The target was sirohydrochlorin cobaltochelatase from Pirellulaceae.

Target sequence: MNSPASIDVNVSPGQSTAAGLLLIGHGTRDQTGTDQFFELGRILADRLGSVPVAVSLLEFQEPTIPQAFQELIDRGVQRVHVAPLLLFAAGHAKDDIPAIIRQCIGESPEVTTEQSRPLSRHPSIVELMVERISESLAMTNSPPSRTALIAVGRGSRWPCASTDMRMLTEIVAQRFAFAASATAFYAMASPSLPEVIDQVAGSGQFDSIVIHPHLLFEGRLYQAIMDQVNEAGMKHADVKFIVSNYLGPHANVADAIIDRSGLGATQNPERA

Starting binder sequence: NEEAEKIYKKLRALVDQGKYEEAYEALQDFENEFYKKHGEEEAEEVILELKKLQLALLIEARKRAQ

All structures and binding outcomes came from a prediction model and its scoring of the interface, not from experiments.

## Design 1: Lys51Met/Leu55Val

Lys51Met/Leu55Val, in the binder's third helix, was predicted to destabilize the complex relative to the starting parent sequence. Lys51 had formed a salt bridge with target Asp164 while lying near the like charge of target Arg121. Methionine removed both interactions and packed against target Cys160, Thr163, Asp164 and Met167. The smaller Val55 still reached target Arg166 and Met167, so the contacts gave no clear cause, and the pair was dropped.

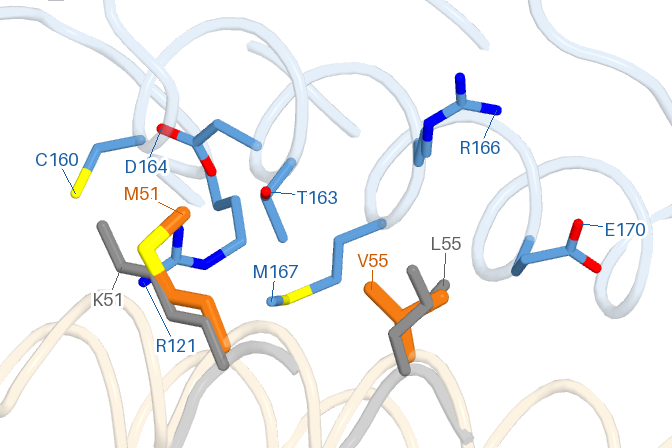
Lys51Met/Leu55Val near target Asp164, Arg166 and Met167, with old side chains in gray, new ones in orange and target residues in blue. The close-ups each come from a single predicted structure, whose polar contacts are dashed; the text counts only contacts that most of the models share.

## Design 2: Glu21Trp

Glu21Trp, in the second helix, left the score about level with the parent sequence and was not kept. Glu21 had paired with target Arg175 but also sat near the negative target Glu127. Tryptophan instead lay against target Pro123, Val126 and Ile171, so added nonpolar contact may have offset the lost salt bridge.

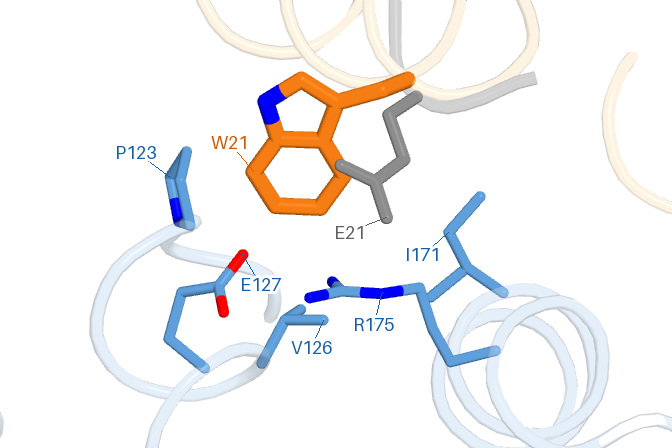
Glu21Trp among target Pro123, Val126, Glu127, Ile171 and Arg175.

## Design 3: Lys51Gly/Leu58Val

Lys51Gly/Leu58Val made the binder less likely to bind, by the model. Gly51 only grazed target Thr163 and Met167, and Val58 hardly reached target Glu170, where the longer side chains had rested. Reduced packing was a plausible cause, as was glycine's tendency to loosen a helix.

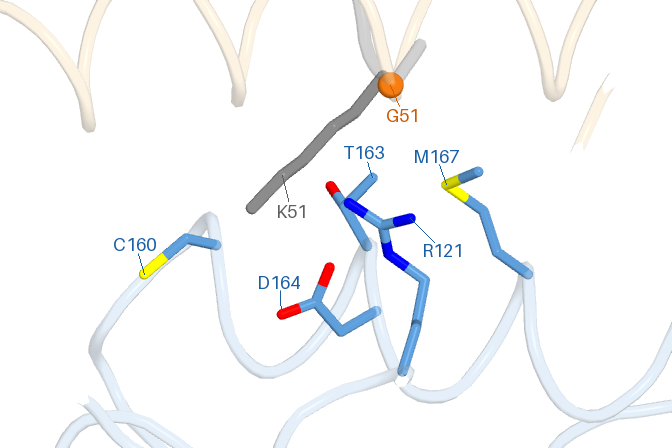
Lys51Gly beside target Thr163, Asp164 and Met167.

## Design 4: Tyr35Phe

Tyr35Phe, in the second helix, was inferior to the parent sequence by the score. Tyrosine had leaned on target Arg117, whereas phenylalanine held no lasting contact and the binder shifted. The two differ only by a hydroxyl, which may have helped seat the ring beside this charged target loop residue.

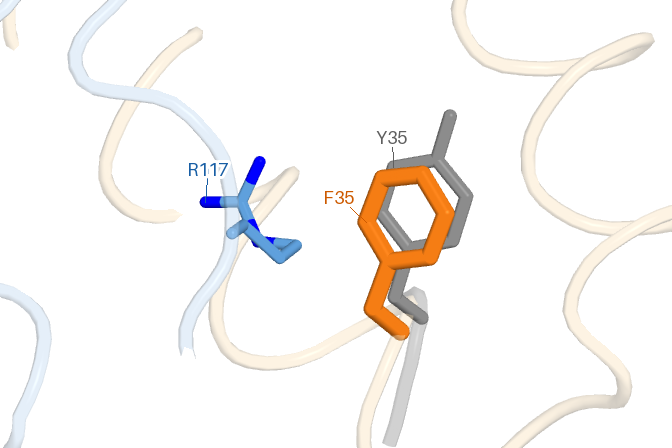
Tyr35Phe with target Arg117.

## Design 5: Gln28Asp/Lys51Pro

Gln28Asp/Lys51Pro was predicted to destabilize the complex severely. In the second helix, Asp28 traded glutamine's hydrogen bonds to target Arg260 and the Arg121 backbone for a salt bridge with target Arg117. Pro51 kept no regular contact, and the binder moved. Proline lacks a backbone amide hydrogen and probably distorted the third helix, though it was not tested alone.

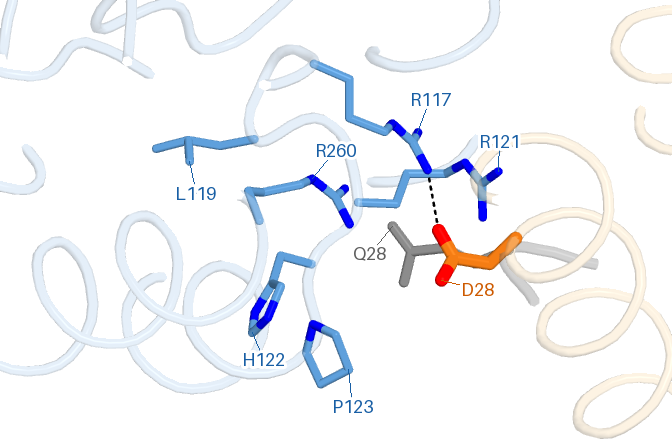
Gln28Asp near target Arg117, Arg121 and Arg260.

## Design 6: Arg62Ser

With Arg62Ser, the model rated binding less likely than for the parent sequence. Near the end of the third helix, Arg62 had made a salt bridge to target Glu170, a hydrogen bond to target Ser181 and contact with target Gln174. The short serine kept none of these and the binder docked differently, suggesting that arginine had anchored this end.

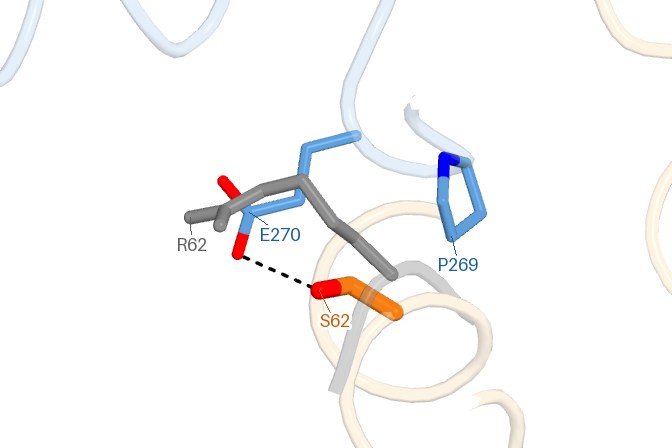
Arg62Ser with target Pro269 and Glu270, the old binder superimposed on the new pose.

## Design 7: Tyr35Phe/Lys51Gln

Tyr35Phe/Lys51Gln was far inferior by the score. Phe35 again lost hold of target Arg117, and binder Glu31 lost its salt bridge to that arginine. Gln51 lay against target Cys160, Thr163 and Met167, with a hydrogen bond replacing the salt bridge to target Asp164. These contacts did not clearly explain why the pair fared worse than Tyr35Phe alone.

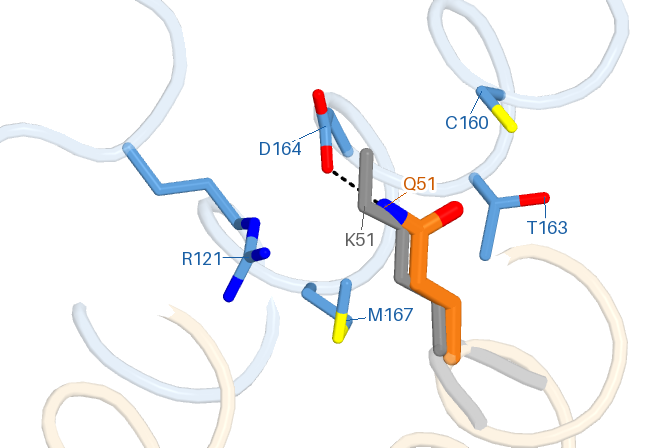
Lys51Gln beside target Cys160, Thr163, Asp164 and Met167.

## Design 8: Leu58Arg

Leu58Arg, in the third helix, was predicted to destabilize the complex greatly. Leucine had rested on target Glu170. Arginine did not pair with that acid and instead hydrogen-bonded to target Gln174, while binder Tyr24 lost contact with target Val126. The position seemed to need leucine's nonpolar bulk despite the negative charge nearby.

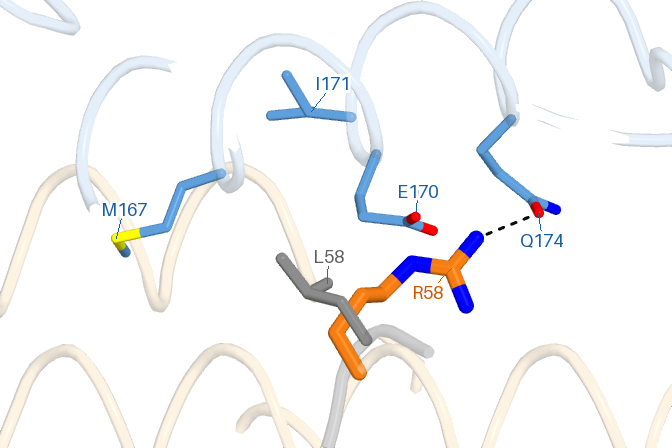
Leu58Arg among target Met167, Glu170, Ile171 and Gln174.

## Design 9: Lys52Arg/Arg62Glu

By the score, the third-helix pair Lys52Arg/Arg62Glu was inferior to the parent sequence. The binder took a different position, in which Arg52 met target Met167 and paired with target Glu170, where Lys52 had only brushed target Thr163. Glu62 ended up against target Pro269. Repulsion between Glu62 and target Glu170 may have driven the move.

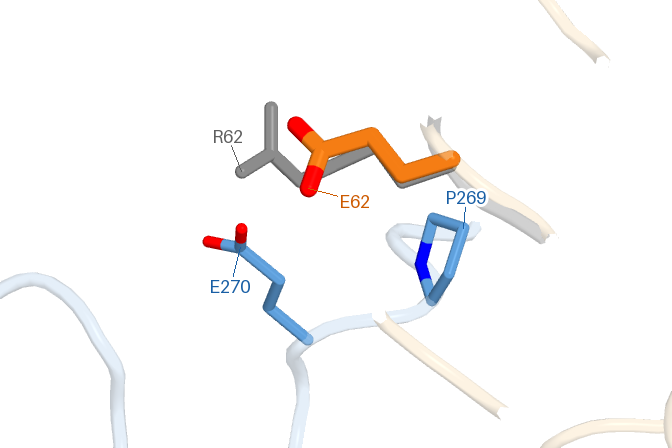
Arg62Glu with target Pro269 and Glu270, the old binder overlaid on the new pose.

## Design 10: Leu27Trp

Leu27Trp, in the second helix, lowered the modelled likelihood of binding. Leucine had lightly touched target Arg121 and Met167, and tryptophan only skimmed the former. Binder Glu21 lost its salt bridge to target Arg175, and binder Tyr24 exchanged target Val126 for His122 and Pro123. The large ring apparently disturbed its neighbours without adding much contact itself.

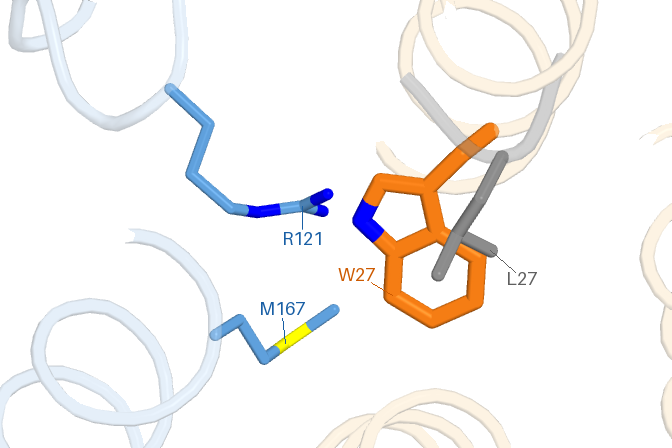
Leu27Trp near target Arg121 and Met167.

## Design 11: Leu55Glu/Arg62Leu

Leu55Glu/Arg62Leu was far less likely to bind, by the model. The binder could not be placed reliably, so only the old contacts offered clues. A charge replaced the leucine that had covered target Arg166 and Met167, and Leu62 could not reproduce arginine's polar bonds to target Glu170 and Ser181.

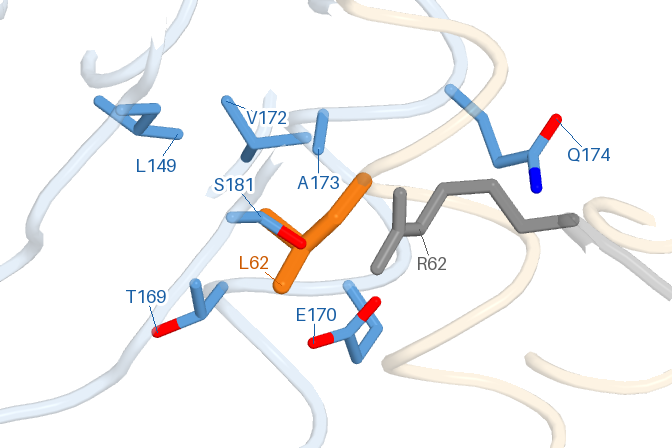
Arg62Leu near target Glu170, Gln174 and Ser181, the variant superimposed on the earlier design's pose.

## Design 12: Leu27His/Leu58Lys

A large destabilization was predicted for Leu27His/Leu58Lys, and no dependable binding position emerged. Both changes replaced leucines with polar side chains, one at the fringe of target Met167 and one on target Glu170. The result echoed the poor showing of a positive charge in Leu58Arg, although His27 may also have contributed.

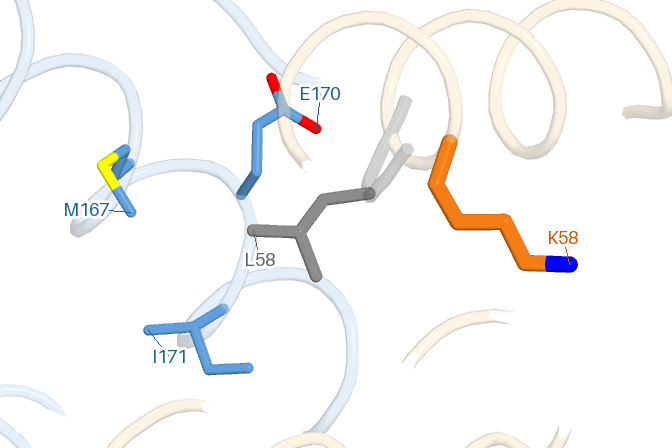
Leu58Lys near target Met167, Glu170 and Ile171, the variant overlaid on the earlier design's pose.

## Design 13: Lys51Glu/Ile59Val

Lys51Glu/Ile59Val scored as greatly inferior to the parent sequence. Glu51 gained a salt bridge with target Arg121 but gave up the one with target Asp164, while Val59, further along the third helix, kept isoleucine's contact with target Glu170. Placing an acid near target Asp164 may have been costly, but neither change was isolated.

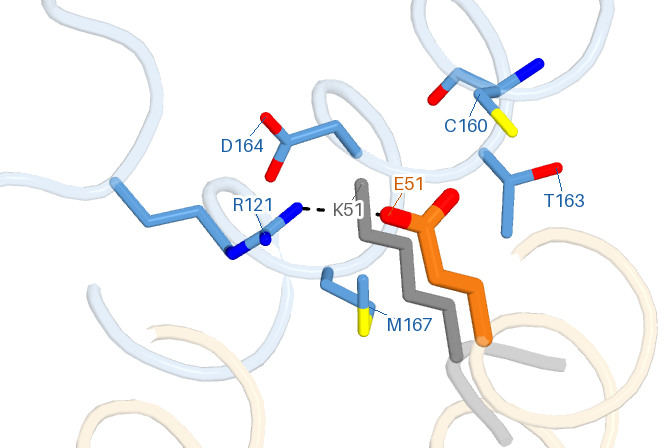
Lys51Glu with target Arg121, Thr163, Asp164 and Met167.

## Design 14: Glu31Val/Arg62Ser

The model found Glu31Val/Arg62Ser much less likely to bind and produced no trustworthy complex. Glu31, in the second helix, had formed salt bridges with target Arg117 and Arg121, which valine cannot make. Since Arg62Ser alone had done less harm, losing this acid probably compounded the damage.

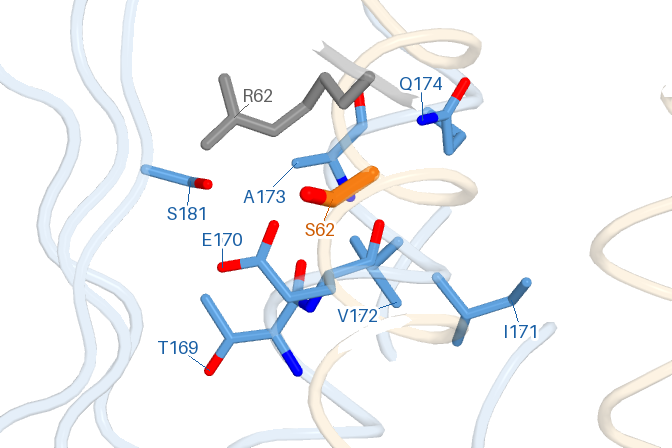
Arg62Ser near target Glu170, Gln174 and Ser181, the variant placed on the earlier design's pose.

## Design 15: Lys51Gln

Lys51Gln alone was predicted to stabilize the complex, and this design became the parent sequence. Glutamine gave up the salt bridge to target Asp164 but packed against target Cys160, Thr163 and Met167, with no positive charge beside target Arg121. Binder Tyr24 now hydrogen-bonded to target Asp164 and touched Leu168 rather than Val126, and binder Leu27 settled on target Met167. Binder Glu31 lost its bridge to target Arg117.

A neutral polar side chain may suit this spot between opposite target charges. The benefit depended on context, since the same change had fared very poorly alongside Tyr35Phe.

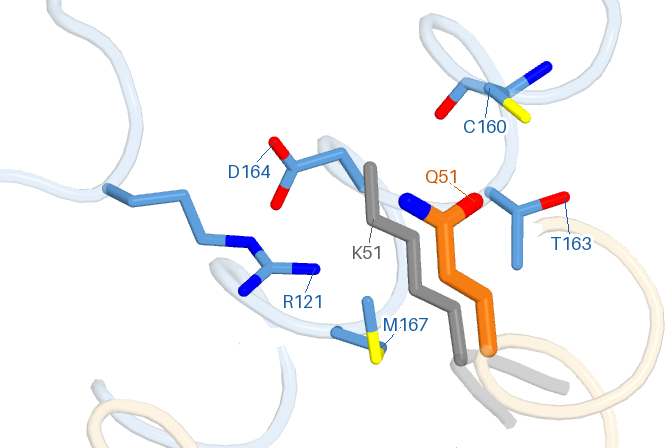
Lys51Gln among target Arg121, Cys160, Thr163, Asp164 and Met167.

## Design 16: Gln28Asp/Glu40Asp

Gln28Asp/Glu40Asp was superior to the new parent sequence by the score, and both changes were carried forward. Gln28 had touched target Arg121 and hydrogen-bonded to target Arg260. Asp28 formed salt bridges with both and with target Arg117, to which it also made a backbone hydrogen bond. In the third helix, the shorter Asp40 lost the salt bridge to target Lys94, and binder Arg62 let go of target Gln174 and Ser181.

An acid within the arginine cluster was the likeliest source of the gain, though no variant isolated it. That reading would also point to proline as the problem in Gln28Asp/Lys51Pro.

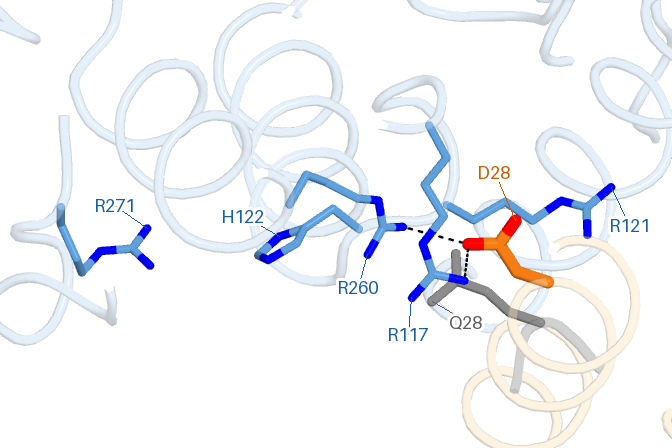
Gln28Asp among target Arg117, Arg121 and Arg260.

## Design 17: Tyr20Asp/Glu21Ile

Tyr20Asp/Glu21Ile, in the second helix, left predicted stability essentially unchanged and was not adopted. Position 20 moved its contact from target Gln174 to Ile171. Ile21 lay on target Pro123 and Val126, shedding both the attraction to target Arg175 and the repulsion from target Glu127. Elsewhere, binder Arg62 regained target Ser181, while binder Asp28 lost its bridge to target Arg121. Gains and losses seemed to cancel.

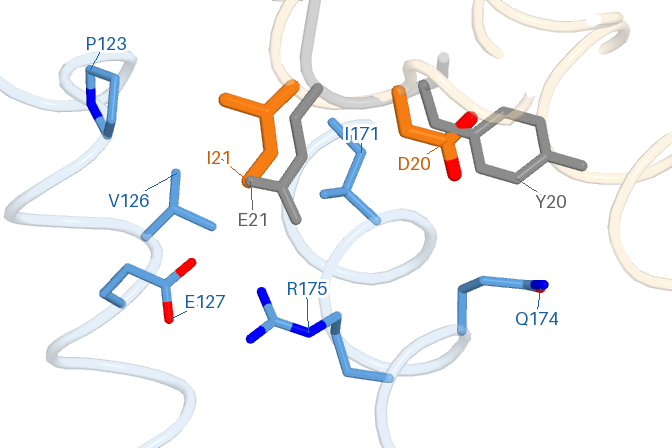
Tyr20Asp/Glu21Ile near target Pro123, Val126, Ile171, Gln174 and Arg175.

## What the predictions favored

The best design was Design 16, which carried Gln28Asp/Glu40Asp/Lys51Gln. It was far superior to the start by the score, and its interface was predicted with confidence.

Final binder sequence: NEEAEKIYKKLRALVDQGKYEEAYEALDDFENEFYKKHGDEEAEEVILELQKLQLALLIEARKRAQ

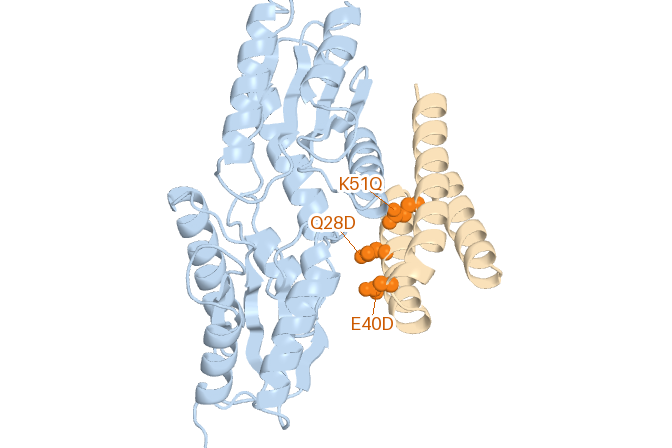
The whole final complex, with the target in pale blue, the binder in pale orange and the side chains of Gln28Asp/Glu40Asp/Lys51Gln as orange spheres.

On the binder's second helix, the predictions favored acids facing the target's Arg117, Arg121 and Arg260, a role filled by binder Asp28, Asp29 and Glu31. Binder Tyr24 combined packing around target Met167 with a hydrogen bond to target Asp164, and tyrosine was preferred over phenylalanine at position 35. Positions 20 and 21 were more forgiving.

On the third helix, they favored neutral, polar Gln51, nonpolar Leu55 and Leu58 along the target helix bearing Met167, and positive Arg62 opposite target Glu170. Designs fared worse with tryptophan at 27, a positive charge at 58 or any tested replacement of Arg62. On the weaker evidence of paired changes, the predictions also argued against glycine, proline or glutamate at 51, valine at 31, an acid at 55, and shortening the leucines at 55 and 58.